Nanobody mutations against a bacterial antibiotic biosynthesis monooxygenase

An arginine projects from a helix of the target, a bacterial antibiotic biosynthesis monooxygenase, and meets a cluster of polar side chains on the nanobody's CDR3. All structures and binding outcomes here are predictions from modelled interfaces, not measurements.

Target sequence: MIVEIAELRVDPARHEEFGQALTQAVADVLSKAGGYRGHSILACMETPGRYVLQVNWETLEDHTVGFRESPAFAQWRAIIGPYFAQAPHVEHFVVKDARAN

Starting nanobody: QVQLQESGGGLVQAGGSLRLSCAVSGITVSTSYMYWYRQAPGKQRELVAIITKRGNAFYADSAKGRFTISRDNTKNTVYLQMDNLKPEDTAVYYCNADDDKRDYWGQGTQVTVSS

In silico complex, binder last:
């Protein structure tokens, strides 16, 4: 299992609209992708219009090939792509430690 | 510096065809996701077509069967062939690239379809 971390930057004046669009895109598209294992949408408290999307994937290739080479990726970009004010910054991580409370 | 330069827009009669080009420098089209978007006056920008790194093409419903995205890796150029054009296709068309790190936009090319 790996974690995708995506930093998304949108116009601060549209941040609430984007937050709704991102929530919808996850519900309708991302959550149905093969290898999807959960997500978090984080809105930065200090910087309106800065978001972090955290996605758990079973494998790296479930994201980079399975999702990004599929029609689902087109649906995803159609919903959220129009909002981007800056290029998204995306990296993938292996979990070293985690704890539920 | 990454640059995306659209060309091939213009005025065309309904039912006609245009081929848009996006000349790319600073990144490689074959290792990027390449997109065409369009924006009509007073409307939100909408996705038209994607070509993925592996060369898979996907289209918005409004473009299916009429538009074809393609690329020429030796010229580092992406194309949008637009056939059977309709007045509702009138918009500024934008080339967009995603190289997994950054999202780059061209300045757009105007397409006007007259009845």
């Amino acid at each position: 299992m790996i974690v995708e971390i995506a930093e998304l930057r949108v116009d601060p004046a549209r941040h609430e609209e984007f937050g709704q669009a991102l929530t919808q895109a996850v519900a309708d598209v991302l959550s149905k992708a093969g290898g999807y294992r959960g997500h978090s949408i984080l809105a930065c408290m200090e910087t309106p219009g800065r978001y972090v999307l955290q996605v758990n994937w079973e494998t790296l290739e479930d994201h980079t090939v399975g999702f990004r080479e599929s029609p689902a990726f087109a649906q995803w970009r159609a919903i959220i792509g129009p909002y981007f004010a800056q290029a998204p910054h995306v990296e993938h991580f292996v979990v070293k430690d985690a704890r539920a409370n | 510096q990454v640059q995306l330069q659209e060309s091939g827009g213009g005025l065309v009669q309904a039912g006609g065809s245009l081929r848009l080009s996006c000349a790319v420098s600073g990144i490689t089209v074959s290792t990027s996701y390449m997109y065409w978007y369009r924006q009509a006056p007073g409307k939100q920008r909408e996705l038209v077509a994607i070509i993925t790194k592996r060369g898979n093409a996907f289209y918005a419903d409004s473009a299916k069967g009429r538009f074809t995205i393609s690329r020429d890796n030796t010229k580092n150029t992406v194309y949008l062939q637009m056939d059977n054009l309709k007045p509702e296709d009138t918009a500024v068309y934008y080339c967009n690239a995603d190289d997994d790190k950054r999202d780059y936009w061209g300045q757009g090319t105007q397409v006007t379809v007259s009845s």

Numbering is sequential along each chain. The arginine is target Arg77; nearby, the target presents Arg68, Glu69, Phe73 and Ala74. Every mutation is in the nanobody, and each variant is built on and compared with the reference, the best design so far.

The first variant, p.Lys101Arg, changes a CDR3 lysine that only grazes target Pro88 and His89. It is predicted to bind comparably to the reference and is not kept. The arginine also brushes target Val90, but keeping the charge and adding such light contact apparently changes little.

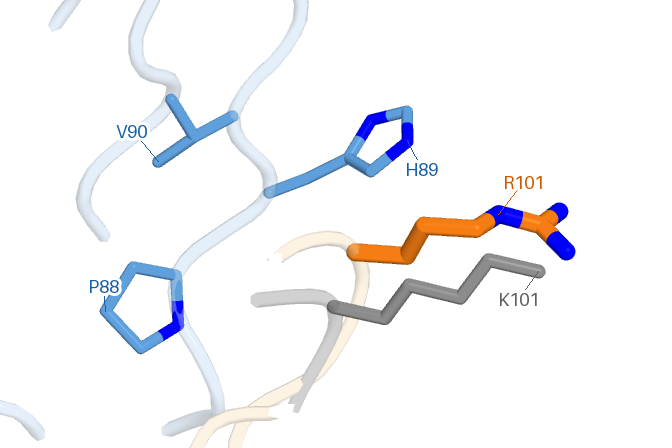
The p.Lys101Arg site with target Pro88, His89 and Val90, showing the old side chain in gray, the new one in orange and target residues in blue. Only one of the repeated predictions is pictured each time, with dashes for its possible hydrogen bonds; some don't hold up in repeat predictions, and the text doesn't count them.

In p.Asn56Asp/p.Asp103Glu, CDR2 gives up an asparagine that hydrogen-bonds to target Glu69, and CDR3 an aspartate that forms a salt bridge with target Arg77 and rests on Ala87 and Pro88. Judged against the reference, the predicted hold is far looser, with no reliable pose. Asp56 may repel Glu69, or the longer Glu103 may fit poorly beside Arg77; the two effects cannot be separated.

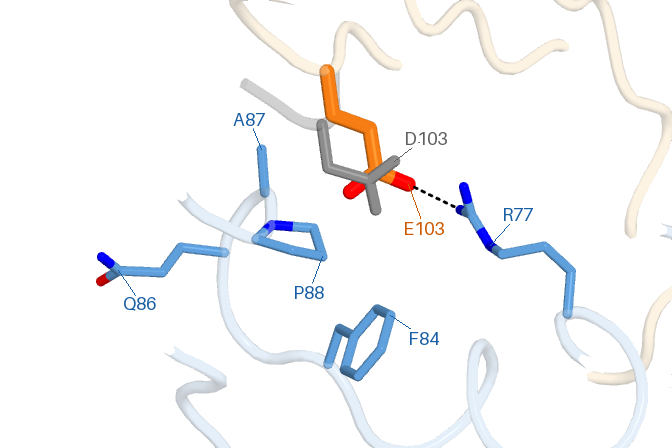
The p.Asp103Glu site with target Arg77, Phe84, Gln86, Ala87 and Pro88.

Next, p.Tyr35Met/p.Ile50Arg replaces a CDR1 tyrosine lying against target Phe73 and Arg77 and a CDR2 isoleucine touching target Ala74. Predicted binding is sharply down, and the model finds no convincing placement. A long cation on a nonpolar patch near Arg77 is a plausible cause, though the methionine may contribute.

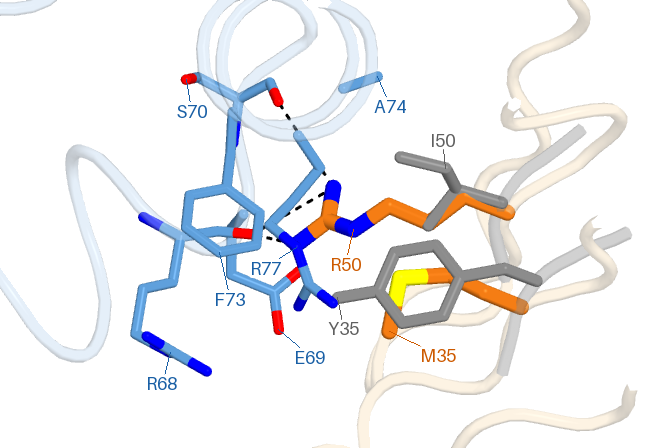
The p.Tyr35Met/p.Ile50Arg sites with target Arg68, Phe73, Ala74 and Arg77 among the residues drawn.

The variant p.Phe58Arg/p.Lys101Arg repeats the lysine swap near target Pro88 and His89 and removes a CDR2 ring that covers target Glu69, Ser70, Pro71 and Ala74. As a result, predicted affinity is lost, and the pose is uncertain. Since p.Lys101Arg alone is neutral, suspicion falls on position 58, where a flexible, charged chain would be a poor substitute for a flat ring.

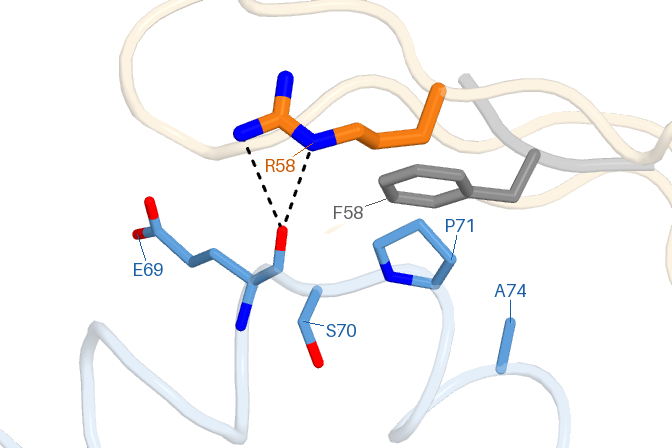
The p.Phe58Arg site with target Glu69, Ser70, Pro71 and Ala74.

With p.Tyr35Val, the ring against target Phe73 and Arg77 becomes a small branched side chain. Versus the reference, this variant is predicted to bind about equally well, and it is not adopted. Valine scarcely reaches Arg77 and no longer meets Phe73, which suggests that the tyrosine's contacts bring little net benefit.

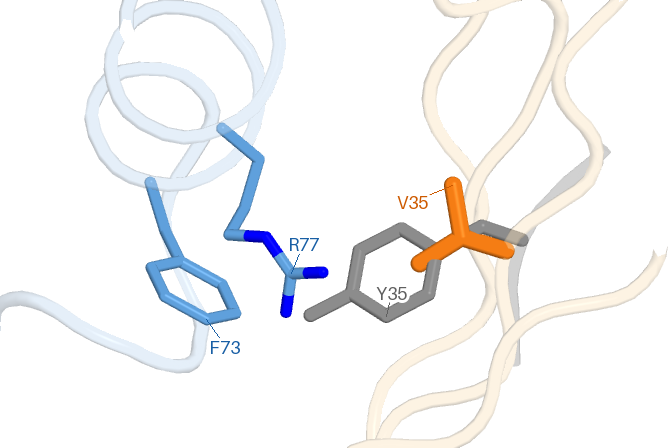
The p.Tyr35Val site with target Phe73 and Arg77.

The pair p.Phe58Ile/p.Asp100Gly alters the ring over target Glu69 to Ala74 and a CDR3 aspartate salt-bridged to target Arg68. The nanobody's modelled hold loosens, and no dependable pose emerges. Either the missing flat surface or the missing charge could be responsible.

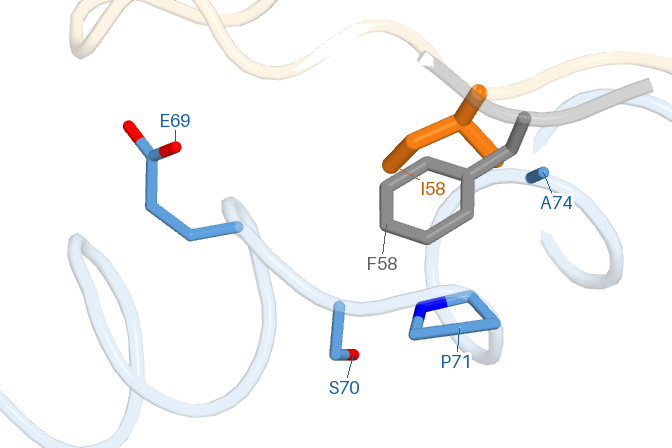
The p.Phe58Ile site with target Glu69, Ser70, Pro71 and Ala74.

The pair p.Phe58Tyr/p.Asp100Gly changes the same ring and the same partner of target Arg68. It is predicted to be a stronger binder and becomes the reference. Tyr58 still covers target Ser70, Pro71 and Ala74 and adds a hydrogen bond to the Glu69 backbone, while Gly100 barely meets Arg68 and Val90. Nanobody Tyr33 gains a hydrogen bond to Glu69 and leaves Phe73. Both this variant and the previous one carry Gly100, so tyrosine evidently suits position 58 better than isoleucine, but the gain over the start cannot be assigned to either mutation alone.

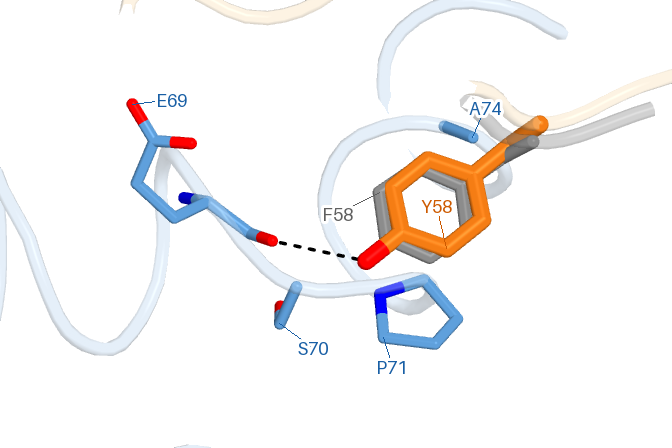
The p.Phe58Tyr site with target Glu69, Ser70, Pro71 and Ala74.

Position 35, where tyrosine still lies on target Phe73 and Arg77, is changed again in p.Tyr35Leu. Judged against the reference, the predicted hold is firmer, and the mutation is carried forward. Leucine packs against Arg77. Nanobody Tyr33 returns to Phe73 and gives up its bond to Glu69, while framework Leu47 reaches Arg77 and Gln44 hydrogen-bonds to target Arg14. Leucine may let its neighbours settle while keeping contact that the shorter valine largely lacks, although valine was tried on an earlier reference.

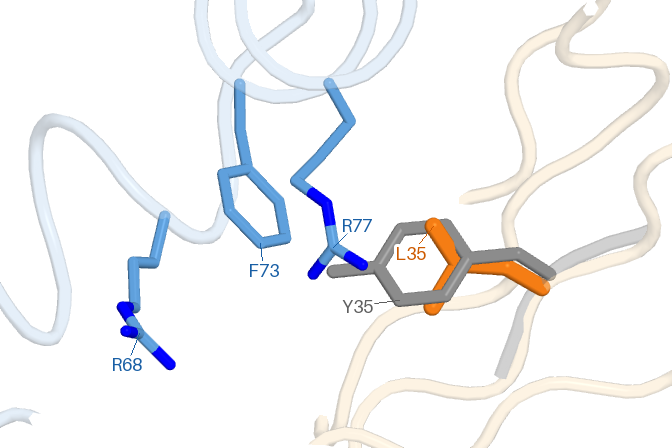
The p.Tyr35Leu site with target Arg68, Phe73 and Arg77.

In p.Ile50Ser, the isoleucine that now touches target Phe73 and Ala74 becomes small and polar. Predicted binding is flat, so the reference stands. Serine only skims Ala74, nanobody Tyr33 loses its contacts with target Thr64 and Arg68, and Asn56 loses a bond to the Glu69 backbone. The contacts do not explain why these losses cost so little.

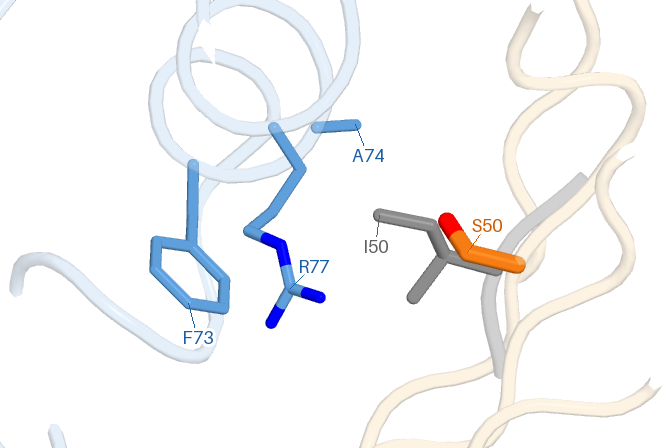
The p.Ile50Ser site with target Phe73, Ala74 and Arg77.

The mutation p.Gly100Phe puts a ring where glycine hardly contacts target Arg68 and Val90. Affinity is predicted to fall. Phenylalanine does pack against target His63, Thr64, Arg68 and His92, but neighbouring nanobody Lys101 loses its packing on His89 and Glu91 and its salt bridge to Glu91. The added bulk, or the loss of glycine's flexibility, probably shifts CDR3 away from that strand.

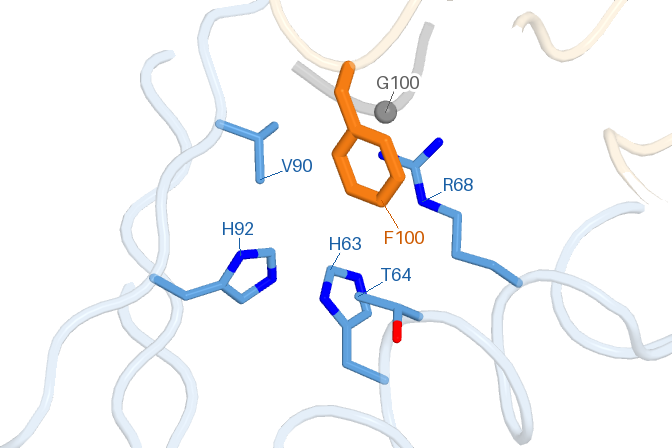
The p.Gly100Phe site with target His63, Thr64, Arg68, Val90 and His92.

In p.Asp98Tyr, the outgoing CDR3 aspartate forms salt bridges with target Arg68 and Arg77. This variant is predicted to bind worse than the reference. Tyrosine hydrogen-bonds to Arg68 and packs on it and Phe73, and the nanobody's Gly100 backbone also bonds to Arg68. These neutral contacts seem unable to replace a negative charge between the arginines.

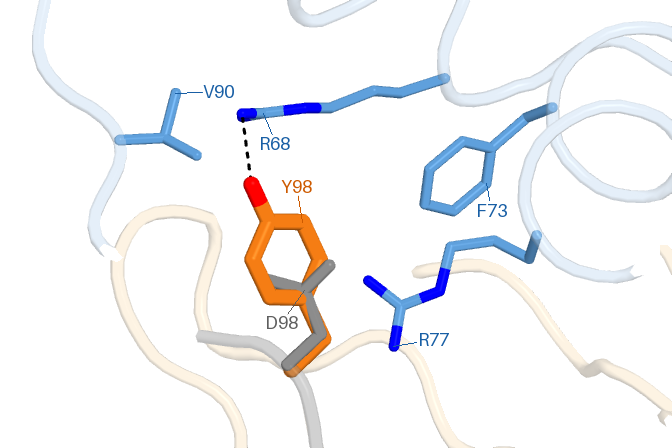
The p.Asp98Tyr site with target Arg68, Phe73, Arg77 and Val90.

The mutation p.Asn96Ser shortens a CDR3 residue that hydrogen-bonds to target Arg77. The modelled hold loosens greatly. Serine makes no lasting contact with the target, and nanobody Gln44 loses its bond to Arg14. Although polar, serine is probably too short to help hold Arg77 in place.

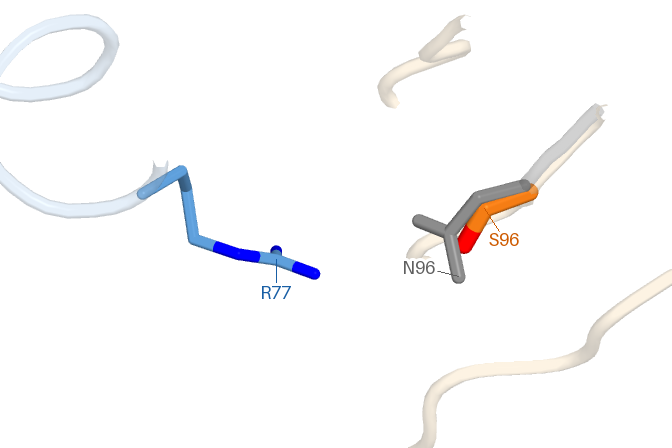
The p.Asn96Ser site with target Arg77.

With p.Tyr58Leu, an aliphatic chain replaces the tyrosine that bonds to the target's Glu69 backbone and covers Glu69, Ser70, Pro71 and Ala74. The result is a much weaker predicted binder. Leucine still touches the last three but loses Glu69. Nanobody Asn56 also loses its bond to that backbone, and Lys101 its His89 contact and Glu91 salt bridge. The ring and its hydroxyl appear to steady the wider interface.

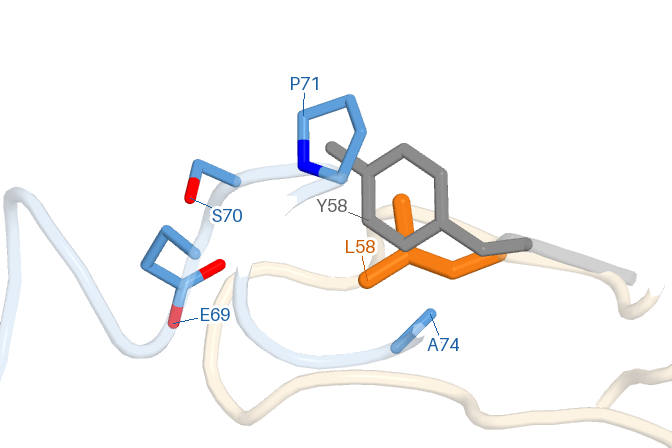
The p.Tyr58Leu site with target Glu69, Ser70, Pro71 and Ala74.

The variant p.Tyr58Leu/p.Asp98Thr removes both that tyrosine and the aspartate paired with target Arg68 and Arg77. Against the reference, its predicted hold is far looser, and it has no trustworthy pose. The leucine alone causes a large drop, so threonine's share is unknown.

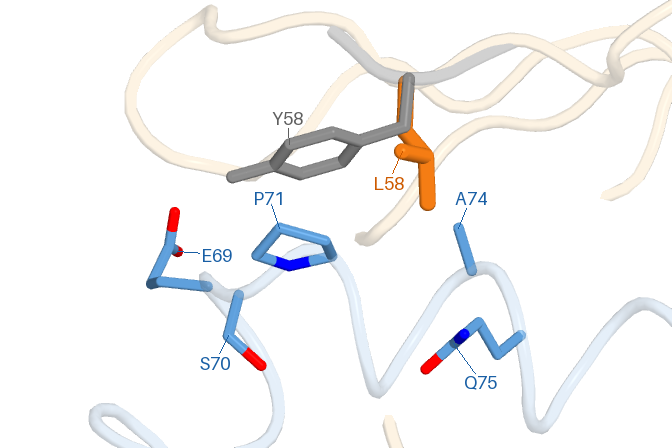
The p.Tyr58Leu site, with the variant laid onto the earlier design's pose, beside target Glu69, Ser70, Pro71, Ala74 and Gln75.

In p.Ile50Pro, proline replaces the isoleucine against target Phe73 and Ala74. Predicted binding is steeply down. Proline only grazes Ala74, and nanobody Gln44, Asn56 and Lys101 lose polar links to target Arg14, the Glu69 backbone and Glu91, respectively. Serine makes equally little contact here and is tolerated, so the likelier cause is proline distorting the strand at the base of CDR2.

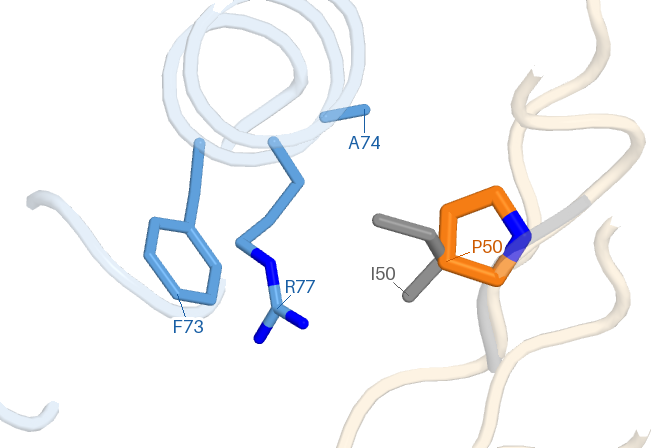
The p.Ile50Pro site with target Phe73, Ala74 and Arg77.

The mutation p.Tyr33Trp enlarges a CDR1 residue that bonds to the target's Thr64 backbone and lies against Arg68 and Phe73. Predicted affinity is gained, and this variant becomes the reference. Tryptophan keeps the packing and bonds to the Arg68 backbone instead, while nanobody Asn56 loses its bond to the Glu69 backbone. The broader indole probably covers this surface better while still offering a hydrogen-bond donor.

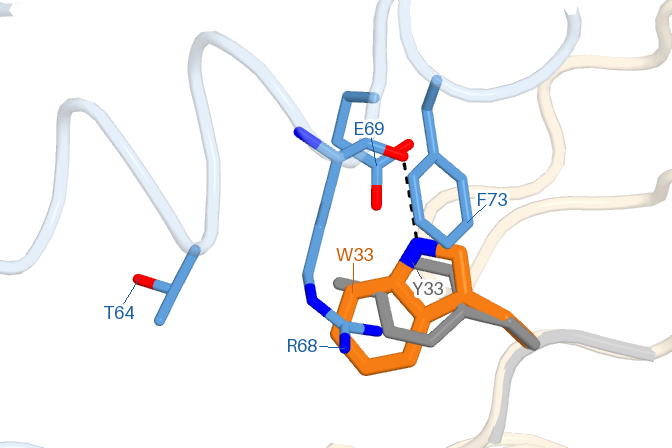
The p.Tyr33Trp site with target Thr64, Arg68, Glu69 and Phe73.

The best design overall is p.Tyr33Trp/p.Tyr35Leu/p.Phe58Tyr/p.Asp100Gly. It is predicted to bind far better than the start, and its interface is modelled with confidence.

Final nanobody: QVQLQESGGGLVQAGGSLRLSCAVSGITVSTSWMLWYRQAPGKQRELVAIITKRGNAYYADSAKGRFTISRDNTKNTVYLQMDNLKPEDTAVYYCNADDGKRDYWGQGTQVTVSS

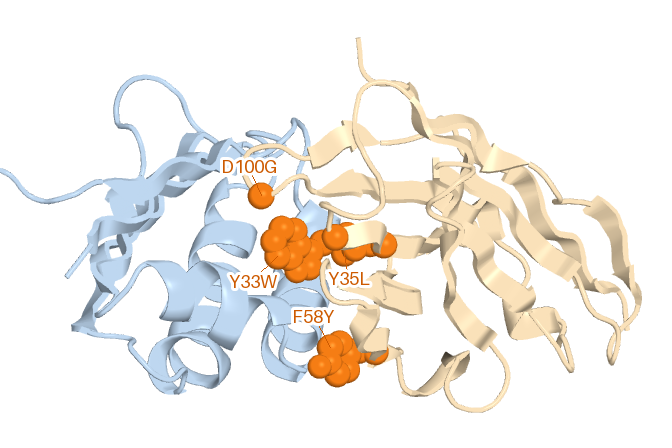
The final complex, with the target in pale blue, the nanobody in pale orange and side chains that differ from the start as orange spheres.

For this target, the predictions favor surrounding Arg77 with acidic and polar partners: nanobody Asp98, which also pairs with Arg68, and Asn96, supported in the model by Asp103 and framework Tyr37. They favor tryptophan at nanobody position 33 against target Arg68 and Phe73, leucine at 35 against Arg77, and tyrosine at 58 across Ser70, Pro71 and Ala74. Target Glu69 takes hydrogen bonds from nanobody Thr52, Asn56 and the CDR2 backbone, while glycine at 100 appears to let Lys101 reach target Glu91. Position 50 accepts isoleucine or serine. The predictions argue against proline at 50, a bulky ring at 100, a shortened side chain at 96, and giving up the acid at 98 or the ring at 58. An acid at 56, a longer acid at 103 and arginine at 50 are also suspect, though each is tried only alongside another mutation.